# A minibinder for a putative Vibrio synthase

The surface this binder covers is built from helices rich in charged and polar side chains, together with loops that supply several hydrophobic ones. It belongs to a putative 2-succinyl-6-hydroxy-2,4-cyclohexadiene-1-carboxylate synthase from Vibrio. All structures and binding changes here are computed predictions, not experimental observations.

Target sequence: MPLNIHSGKSLNSSQLNALRPVQNKPALRLLFVHGFLGSSQDWLSLVEYLPATWDLYALDLPGHGRASDMPIPSDFDGFVENICQQLQRLPDSQALENPVPDEQVPVFLVGYSLGARLLMHLALQIQQRNIAIAGFVLEGGNFGLQLGSEKQERWQNDCRWIDRFAQQALPDVLHDWYQQPVFSSLTSEQKSRLVEERSRNDGKALAKVMAVTSLAKQEYLLPELHSAGQSTQYKIYYVVGEHDAKFSHLYAQNKVPYEVISGAGHNTHKEQPHIYAQKLTQLLSIAQTN

Starting binder: MPSPSPSGPSSSPGRREFREELQSAKKELAALEEEISKGGMSPEEAQEEIQRAVERLERLKEDFPDDEEAQEMVNEQLDRAYRLLNRFEPI

The 91-residue binder initially meets the target with its second and third helices and its C-terminal tail. Every residue numbered above 100 below is the target's, and the rest are the binder's. Each design is made from, and compared with, the best one so far, called the reference.

## D79R/Y82S

In the third helix, Asp79 makes a backbone hydrogen bond with target His249, while Tyr82 lies against Ala245, Lys246 and His249. Is the binder predicted to be worse than the reference after D79R/Y82S?

Yes, it is predicted to bind worse, and the reference stands. Arg79 rests against His249 and Gln253, and Ser82 touches Lys246 and Leu250. Serine probably cannot replace the broad face of the ring, though either substitution could be responsible.

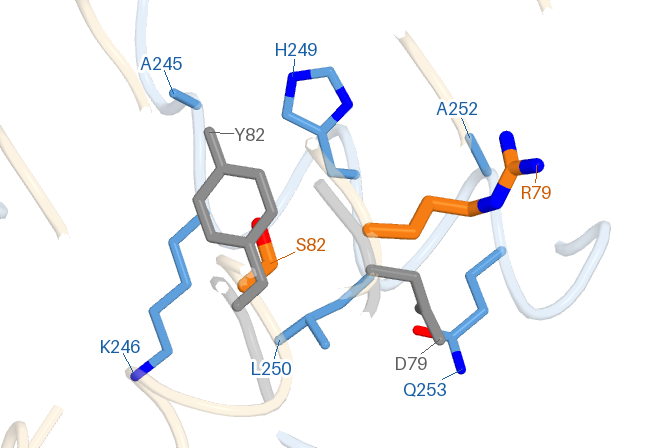
D79R/Y82S near target Ala245, Lys246, His249 and Gln253, with old side chains gray, new ones orange and target residues blue. Each close-up shows one of several predicted models, with close polar atoms joined by dashes; only those that persist from model to model count as bonds in the text.

## R83E/E89V

Arg83, in the third helix, only grazes target Glu150. In the tail, Glu89 forms a salt bridge with Lys246 and hydrogen bonds involving backbone with Arg154 and Val182. Might R83E/E89V weaken predicted binding?

Yes, the modelled binding is far weaker, and the pair is dropped. Val89 stays in touch with Arg154 and Val182 but cannot pair with Lys246, while Glu83 brings a negative charge close to Glu150. Lost attraction and added repulsion may both contribute.

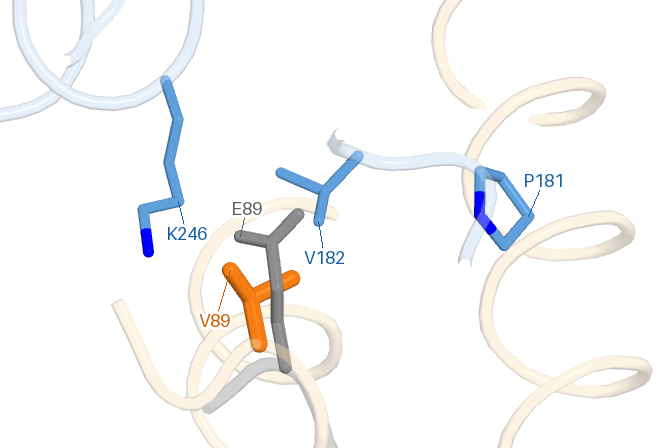
E89V beside target Pro181, Val182 and Lys246.

## R87F/F88E

At the end of the third helix, Arg87 touches target Glu150, forms a salt bridge with Glu153 and has a backbone hydrogen bond with Asn157. Phe88 leans on Glu153 and Asn157. Is R87F/F88E neutral for predicted binding?

No, it is predicted to be severely detrimental and is not kept. The binder cannot be placed reliably on the target, so there are no contacts to explain the loss. One possibility is that Glu88 is repelled by Glu153.

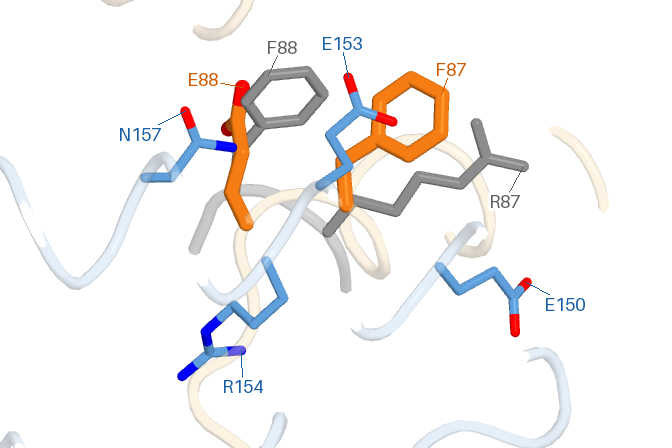
R87F/F88E laid onto the earlier design's pose, near target Glu150, Glu153, Arg154 and Asn157.

## Y82T/E89R

Binder Tyr82 and Glu89 both meet target Lys246, one through packing and the other through charge. Is a binder with Y82T/E89R expected to do worse than the reference?

Yes, its computed binding is worse, so the reference holds. Thr82 retains Lys246 and His249 but loses Ala245. Arg89 finds a salt bridge with Asp244, yet sits near the positive Lys246. The new pairing apparently does not make up for the repulsion, the missing ring, or both.

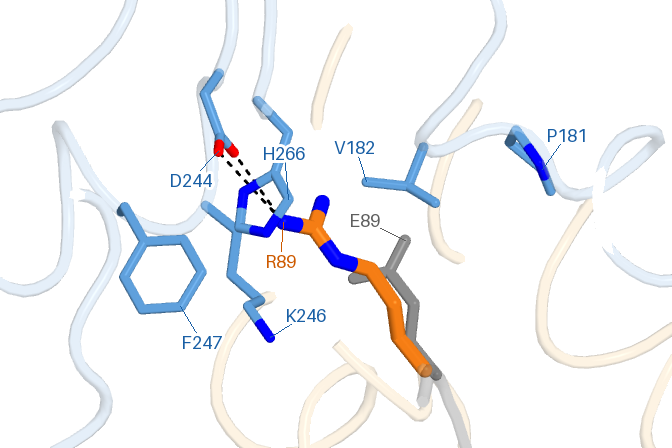
E89R among target Val182, Asp244, Lys246 and His266.

## N86D/R87I

Asn86, in the third helix, hydrogen bonds to target Asn142 and Lys246 and also contacts Leu145 and Arg154. Its neighbour Arg87 pairs with Glu153. Would N86D/R87I make for a weaker predicted binder?

Not weaker; it is predicted to be stronger, in fact, and becomes the reference. Asp86 keeps the same partners and now forms a salt bridge with Lys246. Ile87 rests on Glu153, giving up the arginine's polar bonds. Adding a complementary charge at 86 with little change in shape is a plausible source of the gain, but neither substitution is tested alone.

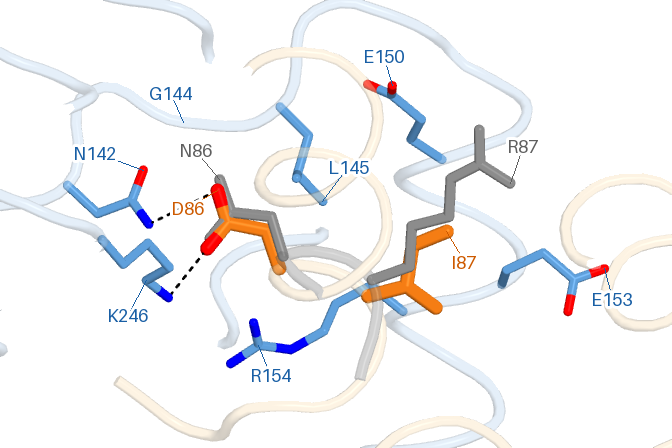
N86D/R87I with target Asn142, Leu145, Glu153, Arg154 and Lys246.

## N75D/E89D

In the new reference, Asn75 of the third helix touches target His249, and Glu89 still pairs with Lys246. Is N75D/E89D a neutral change as far as modelled binding goes?

Yes, it is predicted to be neutral, and the reference is unchanged. Asp75 stays against His249, and Asp89 preserves the contacts with Arg154, Val182 and Lys246. A shorter acid seems sufficient at 89.

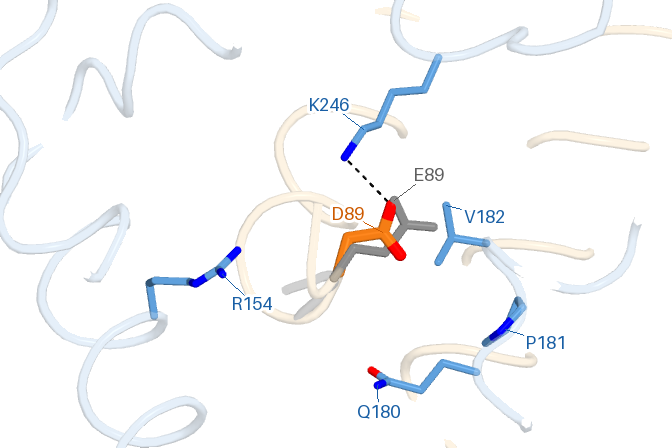
E89D beside target Arg154, Val182 and Lys246.

## Y82L/R83Y

Tyr82 covers target Ala245, Lys246 and His249, and in this reference Arg83 has a salt bridge with Glu150. Does Y82L/R83Y give a worse predicted binder?

Yes, it is expected to bind far worse and is set aside. Leu82 misses Ala245, while Tyr83 trades the salt bridge for a hydrogen bond to Gln146. Hydrophobicity alone may not replace a flat ring at 82, although the change at 83 could share the blame.

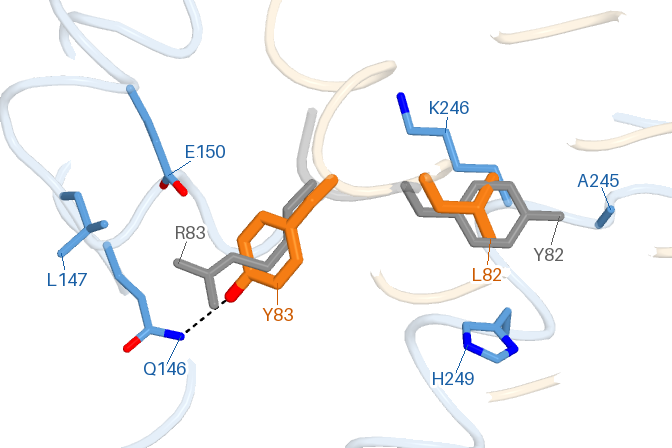
Y82L/R83Y with target Gln146, Glu150, Ala245, Lys246 and His249.

## Q47R/R83F

Gln47, in the second helix, hydrogen bonds to target Gln180 and touches Pro181, while Arg83 pairs with Glu150. Might Q47R/R83F weaken the computed binding?

It is predicted to be no weaker, just about equivalent, and the reference stays. Neither new side chain holds a lasting target contact. Glu89 also shifts from Val182 and Lys246 toward Gln180 and Pro181, and Pro90 gains a backbone hydrogen bond with Arg154. The contacts do not readily explain this tolerance, but it suggests that Arg83 is dispensable.

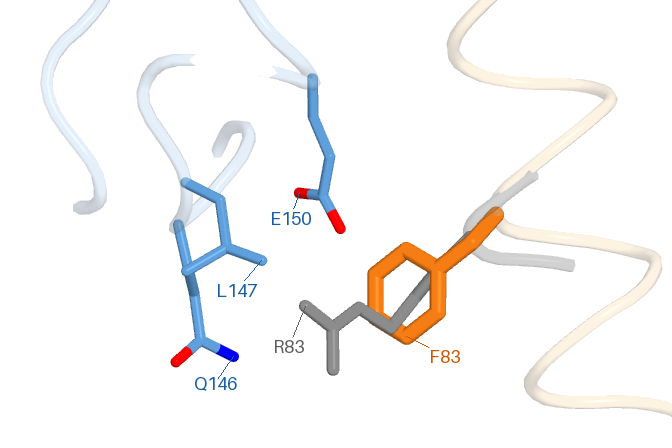
R83F near target Gln146, Leu147 and Glu150.

## D79G/D86Y

Asp79 now only brushes target His249 and Gln253, whereas Asp86 engages Asn142, Leu145, Arg154 and Lys246. Is D79G/D86Y expected to be neutral for binding?

No, the predicted damage is large, and the pair is discarded. Gly79 hardly reaches His249. Tyr86 touches Leu250 and hydrogen bonds to the backbone of Lys246, but the salt bridge and the Asn142 bond are gone. This site probably suits a compact acid, and glycine may also destabilize the helix.

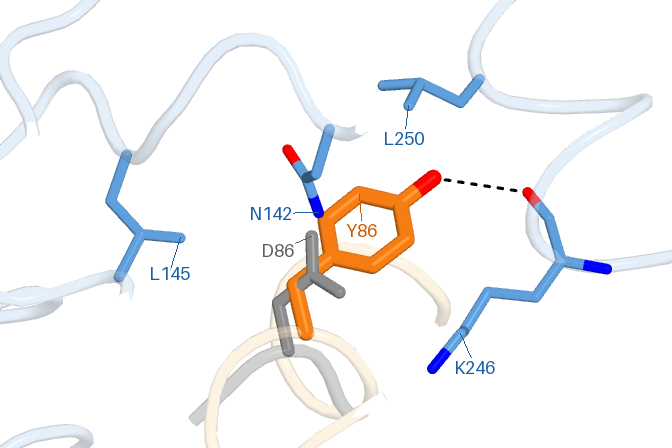
D86Y among target Asn142, Leu145, Lys246 and Leu250.

## F88V/I91D

Phe88 lies against target Asn157, and the terminal Ile91 nestles among Val182, Phe247 and His266. Is predicted binding worse after F88V/I91D?

No, it is modelled as about the same, and the reference remains. Val88 keeps a backbone hydrogen bond with Asn157. Asp91 loses Phe247 but still touches Val182 and gains a hydrogen bond to His266, which may offset the lost packing.

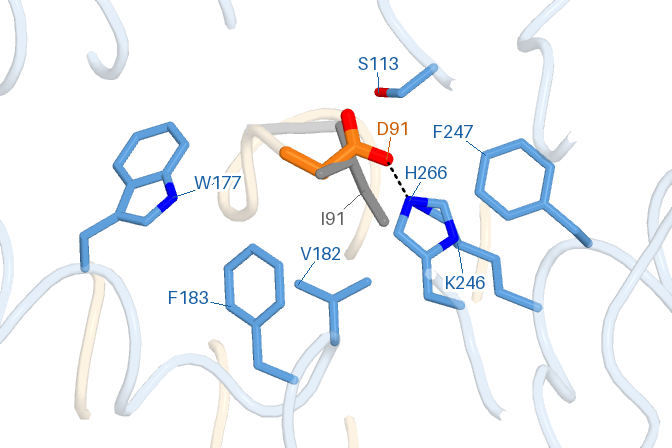
I91D with target Val182, Phe183, Phe247 and His266.

## Q47D/L78M

Gln47 contacts target Gln180 and Pro181, while Leu78, in the third helix, just skims His249. Could Q47D/L78M make this a weaker binder in the model?

Yes, a weaker binder is predicted, and it is not carried forward. Asp47 keeps Pro181 but loses the Gln180 hydrogen bond, and Met78 remains peripheral. Arg47 loses that bond too without an overall penalty, so the cause may instead be the negative charge or the methionine.

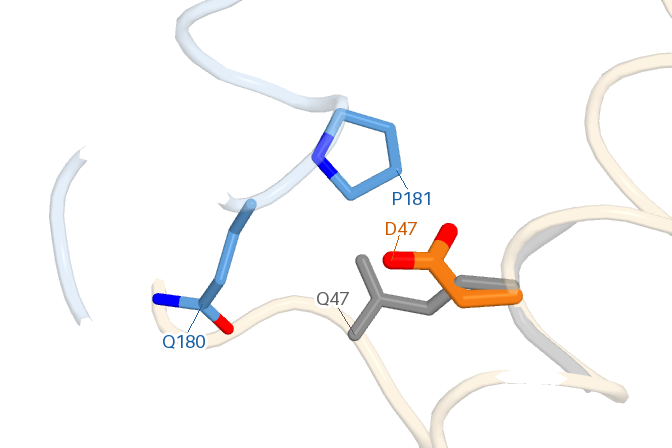
Q47D beside target Gln180 and Pro181.

## P4L/I50L

Neither Pro4, in the N-terminal loop, nor Ile50, in the second helix, consistently touches the target. Is P4L/I50L neutral for computed binding?

Yes, the prediction is neutral, leaving the reference in place. Both leucines also lack lasting target contacts, which likely explains the result. Pro90 picks up Val182 and Phe183 without evident benefit.

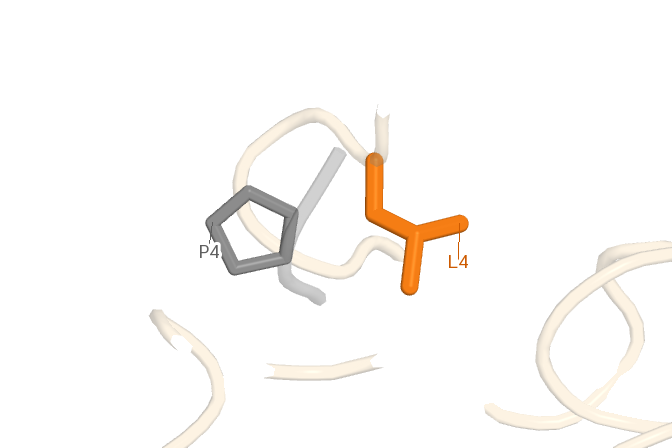
P4L with the old binder laid onto the new pose and no target residue close enough to draw.

## E33R/Q51Y

Glu33, in the first helix, has no regular partner on the target, and Gln51, in the second, scarcely reaches Pro181. Is E33R/Q51Y predicted to bind worse than the reference?

No, it is predicted to bind better and becomes the reference. Arg33 forms a salt bridge with Glu153, and Tyr51 settles against Pro181, as aromatic rings often do with proline. The tail also gains contacts with Val182, Phe183 and Lys246. Either substitution, or both, could account for the improvement.

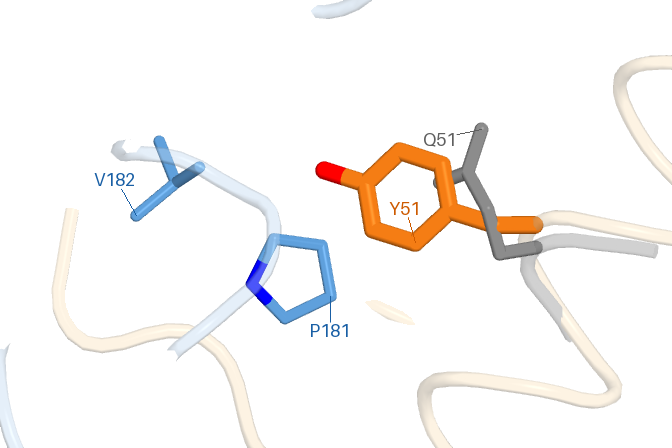
Q51Y beside target Pro181 and Val182.

## P43I/P90Q

Pro43, in the second helix, touches target Arg160, and Pro90 sits among Trp177, Gln180, Val182 and Phe183. Would P43I/P90Q weaken the expected binding?

Yes, predicted binding is weaker, and the reference is retained. Ile43 adds contact with Asn157. Gln90 hydrogen bonds to Arg154 and Asp158 but keeps only Trp177 of its former partners. The polar bonds may not repay the loss of proline's packing and rigidity, though Ile43 could also contribute.

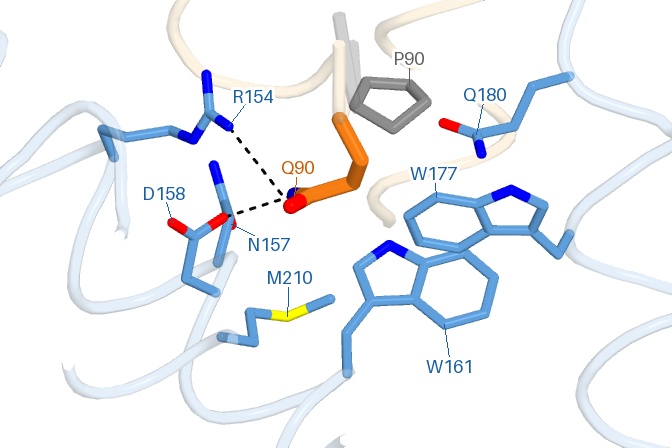
P90Q with target Arg154, Asp158, Trp177 and Gln180.

## E33R/Q51Y/N86D/R87I

The best design carries these four substitutions. It is predicted to bind far better than the start, and its interface is modelled with confidence.

Final binder: MPSPSPSGPSSSPGRREFREELQSAKKELAALREEISKGGMSPEEAQEEIYRAVERLERLKEDFPDDEEAQEMVNEQLDRAYRLLDIFEPI

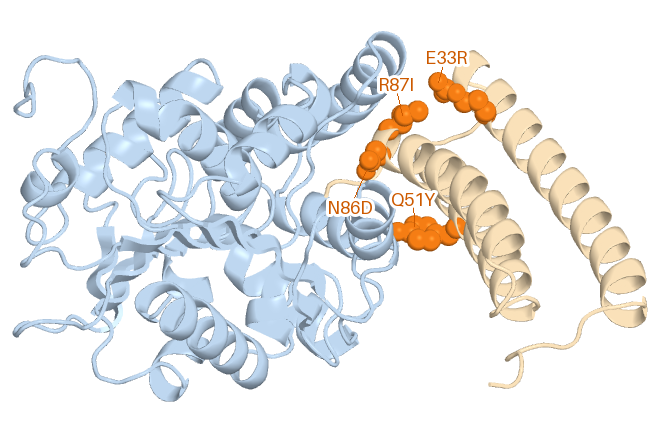
The whole final complex, with the target pale blue, the binder pale orange and the side chains of E33R/Q51Y/N86D/R87I as orange spheres.

## What this target wants from a binder

The predictions favor an interface centred on target Lys246, with aspartate at binder position 86, either acid at 89, and tyrosine at 82 spanning Ala245 and His249. Around it, they favor proline at 90 against Trp177, Val182 and Phe183, tyrosine at 51 on Pro181, and arginine at 33 with isoleucine at 87 beside Glu153. Positions 83, 88 and 91 tolerate some changes, including an acid at 91.

Because substitutions come in pairs, each individual preference is an inference. With that caution, the predictions argue against removing the ring at 82, placing a bulky residue at 86, losing the acid at 89 or exchanging Pro90 for a flexible polar residue. Acids at 83 or 88, near target Glu150 and Glu153, and aspartate at 47 also look best avoided.